Tuning a minibinder against an SseB family protein

A tryptophan, set between a glycine and a proline in a loop, is the landmark of this site on an SseB family protein from a Gammaproteobacteria bacterium. All structures and outcomes here are computed rather than measured, so real binding may differ.

The target sequence: MSNGPVIFDPNAAPSPDVPNEDGDFVPHNETEKLLLAGIEGEIEQEDFMRRLLTEQVFMPVEDLPPDAAPNTIPPKPLMLEDEDGHTAVALFTSPERAKPVVDHFPAYKGGFLADTIWVLERFGDRGIVLNPGWPVGLELDAGSVKAILRLNLAQRIPGQ

The starting minibinder, 89 residues long: MKYPKKYTLKSDGKTLKIEQYTFDSKEEMLKFIKENNLEKNVNLLIYRRRYKGKYYFDVTIMTGSDGKSKSYYRDYEDKEYIDENYYEQ

The predicted pose of the binder on its target:
């Protein structure tokens, strides 16, 4: 169902503070292991997406003003823009993967750790980019998110 | 060899540009790094990956301005909020 470019690779080093010549990507969690399995063709596309929807991702969000009233302001996720001007939500497979990016934005000191489907339902209408700047990640455009959500709702048959 | 993926993030007057290049060989990657003076003064992430029995080299360049402040956000819809103290552990 995903039509965007997807790049997965099991051979990357942990995030170093200096360039290395032969670093391999090492998965840190179940979400990253799932992404790697997808690139190697070990999982059929629909099964991959179904399992990804239940895995956790980290969504950096804009800090609230110190005096903001609780529950009055919906989260404002960190957005990115591609070369064509399309915007998407920046997501990460863990807070550690987000750190190189969020360190540049003092208003984005935290975020939500949540299952992927929760994020897509509430914030994914323009699309998402999972792990921008990392060799293992995923891009879903708005159409792909919409299609995924439609299939997920159809699988939630009443009484189940 | 392949065209880079580029993303731009902006908030409060800060801009971060992310550029991710892919090379078919270590030699091409090192030449790119040298020709663009990236050896010592740029925040680079370099990773090797394998695809269909071949190795590829990804170089990510992050360019942007810095800033720091403290604020906190609370849980929303019972999802766990992770603040900056997470990174201090």
């Amino acid at each position: 169902m995903s039509n965007g470019p997807v790049i997965f690779d099991p051979n990357a080093a942990p995030s170093p503070d200096v360039p290395n010549e032969d670093g391999d990507f090492v998965p840190h969690n179940e979400t990253e292991k799932l992404l790697l399995a997808g690139i190697e063709g070990e999982i059929e596309q629909e099964d991959f997406m179904r399992r990804l929807l239940t895995e956790q991702v980290f969504m950096p969000v804009e800090d609230l003003p110190p005096d903001a009233a609780p529950n009055t302001i919906p989260p404002k996720p960190l957005m990115l823009e591609d070369e064509d001007g399309h915007t998407a939500v920046a997501l990460f497979t863990s807070p550690e993967r987000a750190k190189p990016v969020v360190d540049h934005f003092p208003a984005y000191k935290g975020g939500f750790l949540a299952d992927t489907i929760w994020v897509l339902e509430r914030f994914g209408d323009r699309g998402i980019v999972l792990n921008p700047g990392w060799p293992v990640g995923l891009e879903l455009d708005a159409g792909s998110v919409k299609a995924i959500l439609r299939l997920n709702l159809a699988q939630r048959i009443p009484g189940q | 060899m392949k065209y880079p993926k580029k993303y731009t993030l902006k908030s409060d007057g800060k801009t971060l540009k992310i550029e991710q290049y892919t090379f078919d060989s270590k030699e091409e990657m090192l030449k790119f790094i040298k020709e663009n003076n990236l050896e010592k003064n740029v925040n680079l992430l370099i990773y090797r990956r394998r695809y269909k029995g071949k190795y590829y080299f990804d170089v990510t360049i992050m360019t942007g301005s810095d800033g720091k402040s403290k604020s906190y956000y609370r849980d929303y819809e019972d999802k766990e909020y992770i603040d900056e103290n997470y990174y201090e552990q």

Each round makes changes to the reference, the best design so far.

Round 1. K14I, in the binder's second strand, is predicted to improve binding greatly. The starting design cannot be placed reliably on the target, whereas the variant settles with I14 against target F105. A hydrophobic side chain probably suits this aromatic ring better than a charged lysine does. The variant becomes the reference.

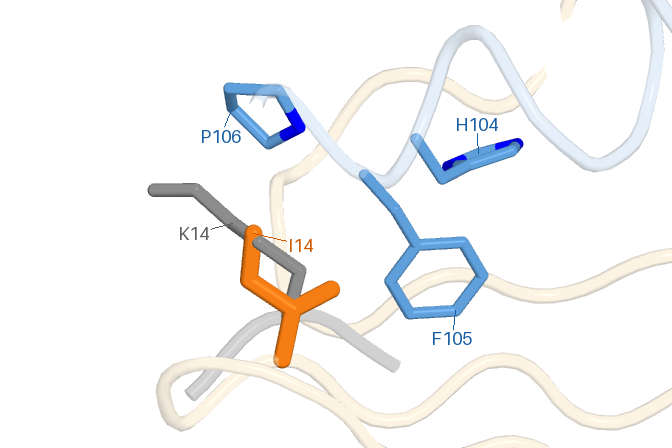
K14I beside target H104, F105 and P106, with the old side chain in gray, the new one in orange and target residues in blue. Dashes in these pictures mark polar contacts in a single prediction; a bond that most other predictions lack is treated as absent in the text.

Round 2. With the loop change K70P, predicted binding is stronger. K70 only grazes target A12 and A13, and proline makes no lasting contact, but the binder shifts and its K68 gains a hydrogen bond to the backbone of target D103. Proline may help indirectly by stiffening the loop. The change is kept.

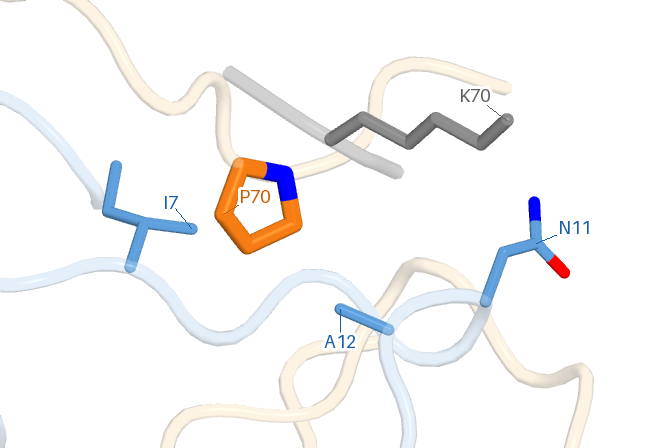
K70P, shown with target I7, N11 and A12.

Round 3. R50K, in the third strand, leaves predicted binding about the same. Arginine merely brushes target E40, so little seems at stake when lysine loses that contact. Elsewhere, binder I14 reaches target H104 while binder I82 leaves target P95. The reference stands.

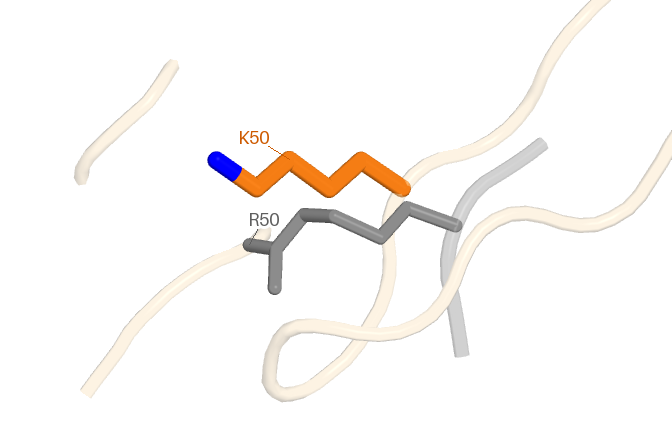
R50K, with no target residue near enough to be drawn.

Round 4. Y47I/D58H, in the third and fourth strands, is predicted to improve binding. Isoleucine retains tyrosine's contacts with target F25, W134 and P135, giving up V6. Histidine lies against both W134, the landmark tryptophan, and P135, where aspartate meets only P135. Binder I46 also gains backbone hydrogen bonding with target D22. A ring plausibly suits this nonpolar patch better than a carboxylate, though neither change is tested alone. Both are carried forward.

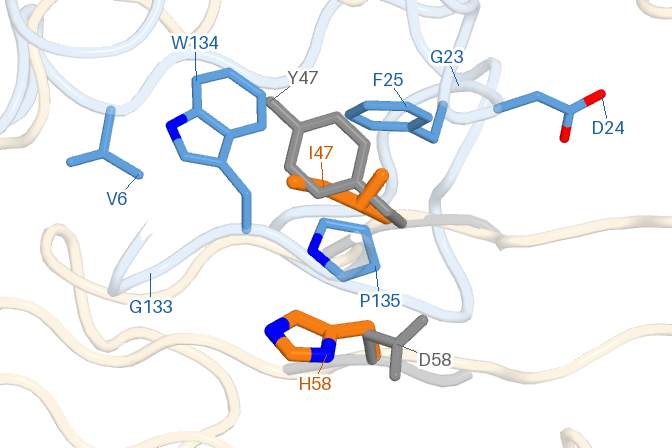
Y47I/D58H among target V6, F25, W134 and P135.

Round 5. Predicted binding is weaker after R48K, in the third strand. Arginine forms a salt bridge with target D24, and its backbone pairs with target G23 and F25. Lysine holds only the G23 bond. Since the charge is unchanged, arginine's reach and broad hydrogen-bonding tip probably matter here. The reference keeps R48.

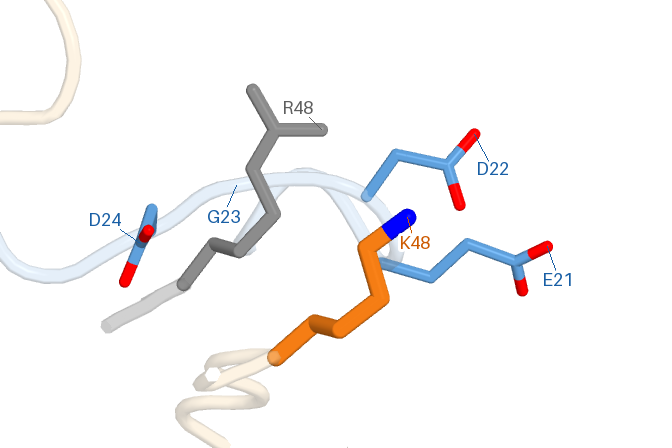
R48K next to target E21, D22, G23 and D24.

Round 6. L44V/Y56V/D66V/E80Q, two strand changes and two loop changes, is predicted to impair binding severely. V44 and V56 lose faint contacts with target N20 and E40, and V66 cannot make aspartate's hydrogen bond to target H104. Q80 gains a backbone bond with target L113. The lost H104 bond may contribute, as may poorer packing within the binder, but the causes cannot be separated. The set is dropped.

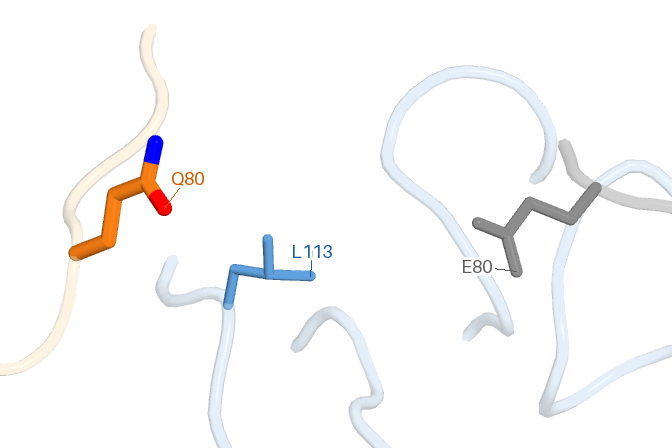
E80Q near target L113, with the old binder superimposed on the new placement.

Round 7. With S11I/Y72V, in the first strand and a loop, predicted binding is far weaker. In the reference, S11 rests against target F105 and Y72 against target P100; the variant has no dependable placement. Isoleucine may crowd the serine's space, or valine may fail to replace a ring lying on proline. Neither change is kept.

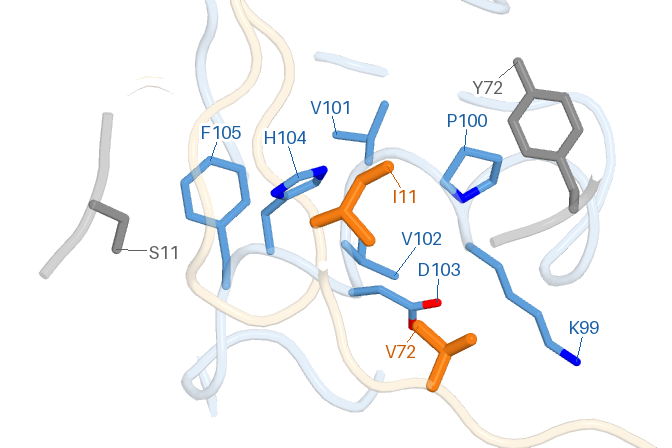
S11I/Y72V overlaid on the earlier design's placement, alongside target K99 through F105.

Round 8. L9I/Q20I, in the first and second strands, is predicted to impair binding. I9 touches the same target residues as leucine: L78, L80 and F105. I20 stays against target G133 but loses glutamine's hydrogen bonds to the backbone of G133 and W134. That loss is a likely cause, although altered branching at position 9 could also count. The reference is unchanged.

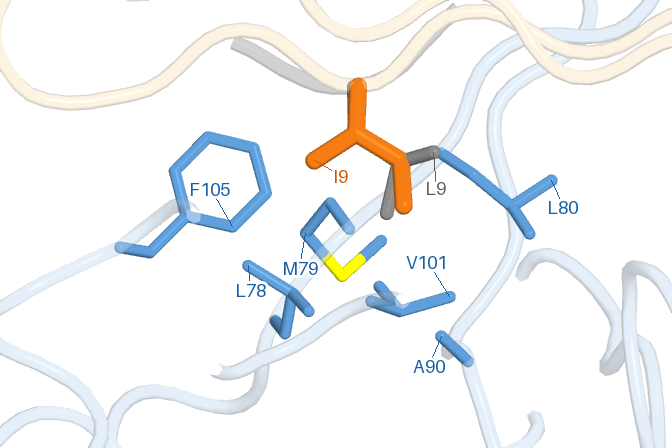
L9I among target L78, L80, V101 and F105.

Round 9. Y7P/L44F/R48L/R49E, in the first and third strands, makes predicted binding much weaker, and no reliable complex emerges. In the reference, Y7 nestles among target L80, V129 and P132 and hydrogen-bonds to E139, while L44 just reaches target N20. R48 and R49 form salt bridges with target D24 and E40. Removing both positive charges and adding an acid probably suits this surface poorly, and proline may disrupt the first strand. All four are discarded.

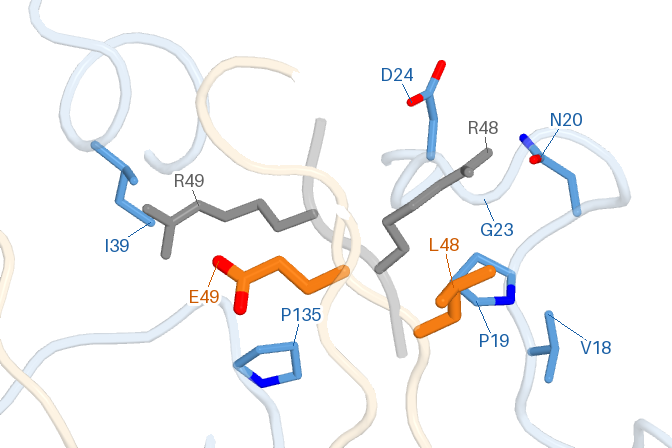
R48L/R49E with target N20, G23, D24, I39 and P135.

Round 10. M29L/R50K/Y51E/Y55K, spanning the first helix and the third and fourth strands, is predicted to improve binding. Positions 29 and 55 make no persistent target contact before or after. K50 gives up the salt bridge that R50 by now makes with target D24, and E51 meets target I39 in place of tyrosine's L36, E40 and E42. The binder moves, and its K52 backbone gains a hydrogen bond to target E40. These mixed gains and losses do not clearly explain the result. All four changes enter the reference.

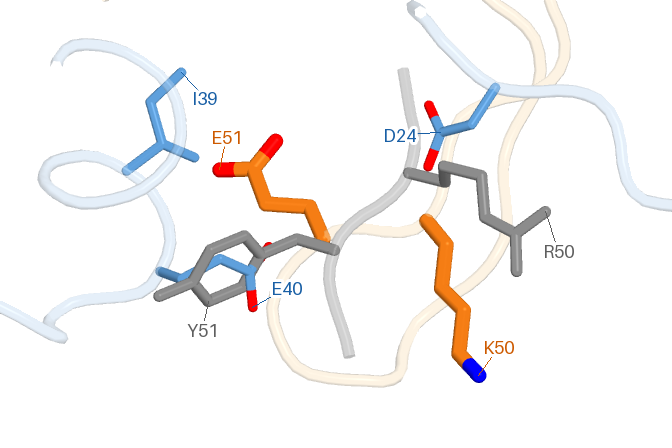
R50K/Y51E near target D24, I39 and E40, with the old binder superimposed on the new placement.

Round 11. Predicted binding is essentially unchanged by S71N, in a loop. Serine hydrogen-bonds to target K99 and D103, and asparagine holds neither. Those bonds may be worth little, perhaps because water can replace them. The reference retains S71.

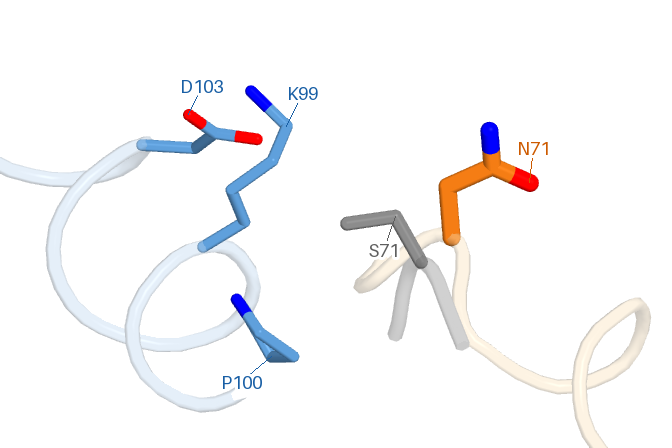
S71N beside target K99, P100 and D103.

Round 12. L16R/I47V, in the second and third strands, is predicted to impair binding sharply. The reference sets L16 against target V101, H104 and F105, and I47 against target D24, W134 and P135; the variant finds no convincing fit. Arginine would bring charge into a largely nonpolar patch, and valine would cover less of the tryptophan loop. Either could be responsible, and both are dropped.

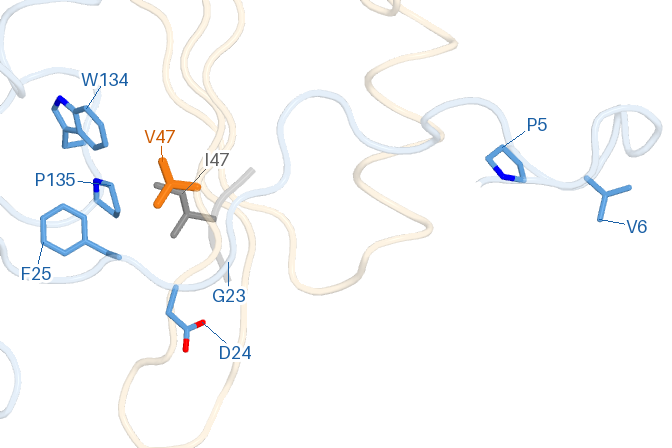
I47V with target D24, F25, W134 and P135.

Round 13. After I14S/Y81F/E88S/Q89Y, in the second strand and the C-terminal loop, predicted binding is weaker. S14 still touches target F105, with less nonpolar surface. Position 81 moves from target F58 and P95 to A114 and W118, and S88 loses glutamate's salt bridge with target R122. Y89 gains broad contact, including target F58, P95 and K109, but apparently this does not offset the losses. The reference stays.

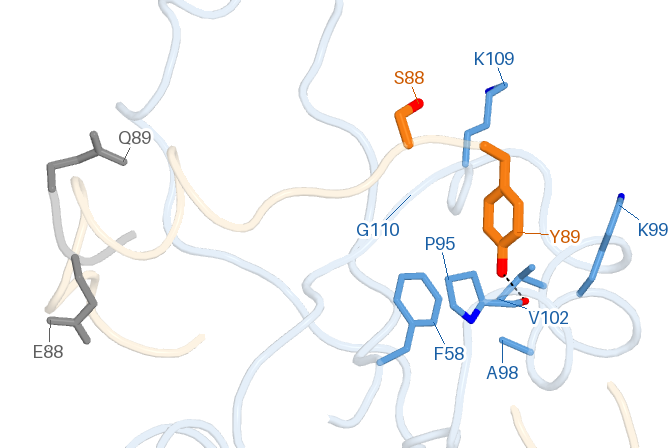
E88S/Q89Y near target F58, P95, K109 and G110, with the old binder superimposed on the new placement.

Round 14. Q20E/P70K, in the second strand and a loop, is predicted to impair binding. E20 keeps a hydrogen bond to the target backbone at G133 but loses the one at W134. Position 70 trades a glancing contact with target P100 for one with H104, and binder K68 loses the bond to target D103 that arrived with proline. Both changes may contribute, and neither is adopted.

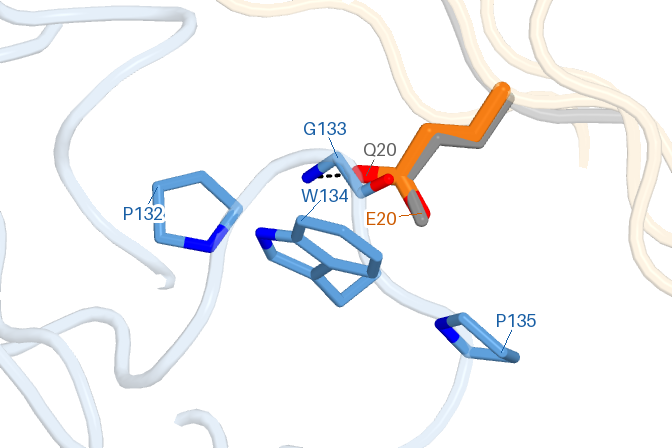
Q20E beside target P132, G133, W134 and P135.

Round 15. K50E, in the third strand, makes no appreciable difference to predicted binding. Both side chains only skim target E40, which may explain why reversing the charge is tolerated. Binder K68 again loses its bond to target D103, suggesting that this bond alone does not explain rounds 2 and 14. The reference keeps K50.

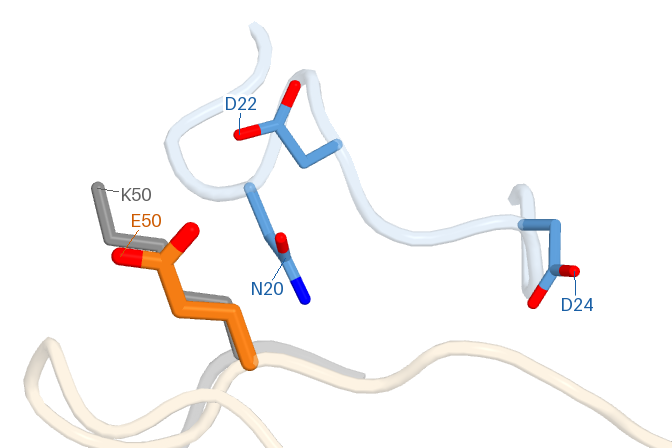
K50E with target N20, D22 and D24.

The best design overall comes from round 10 and carries K14I/M29L/Y47I/R50K/Y51E/Y55K/D58H/K70P. Its interface is modelled with confidence, and its predicted binding is far stronger than the starting design's.

The final sequence: MKYPKKYTLKSDGITLKIEQYTFDSKEELLKFIKENNLEKNVNLLIIRRKEKGKKYFHVTIMTGSDGKSPSYYRDYEDKEYIDENYYEQ

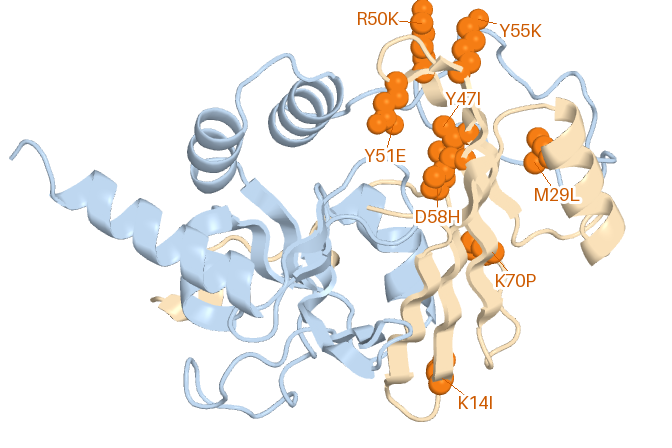
The final complex, with the target in pale blue, the binder in pale orange and side chains that differ from the start as orange spheres.

The predictions favor a binder that covers two nonpolar patches on this target. Around target F105, they favor hydrophobic side chains at binder positions 9, 14 and 16, beside a small serine at 11; only I14 is tested alone. At target W134 and P135, they favor binder I47 and H58 together, with the amide of binder Q20 bonding to the target backbone. Aromatic binder residues Y7 and Y72 extend the contact.

At the edges, proline is preferred to lysine at binder position 70. Arginine is preferred to lysine at 48 where it reaches target D24, although that salt bridge is absent from the final model. Binder position 50 tolerates either charge, and 71 accepts asparagine. The combined changes suggest avoiding charge at 16, proline in the first strand, smaller side chains at 47 and 72, and the joint loss of the arginines at 48 and 49.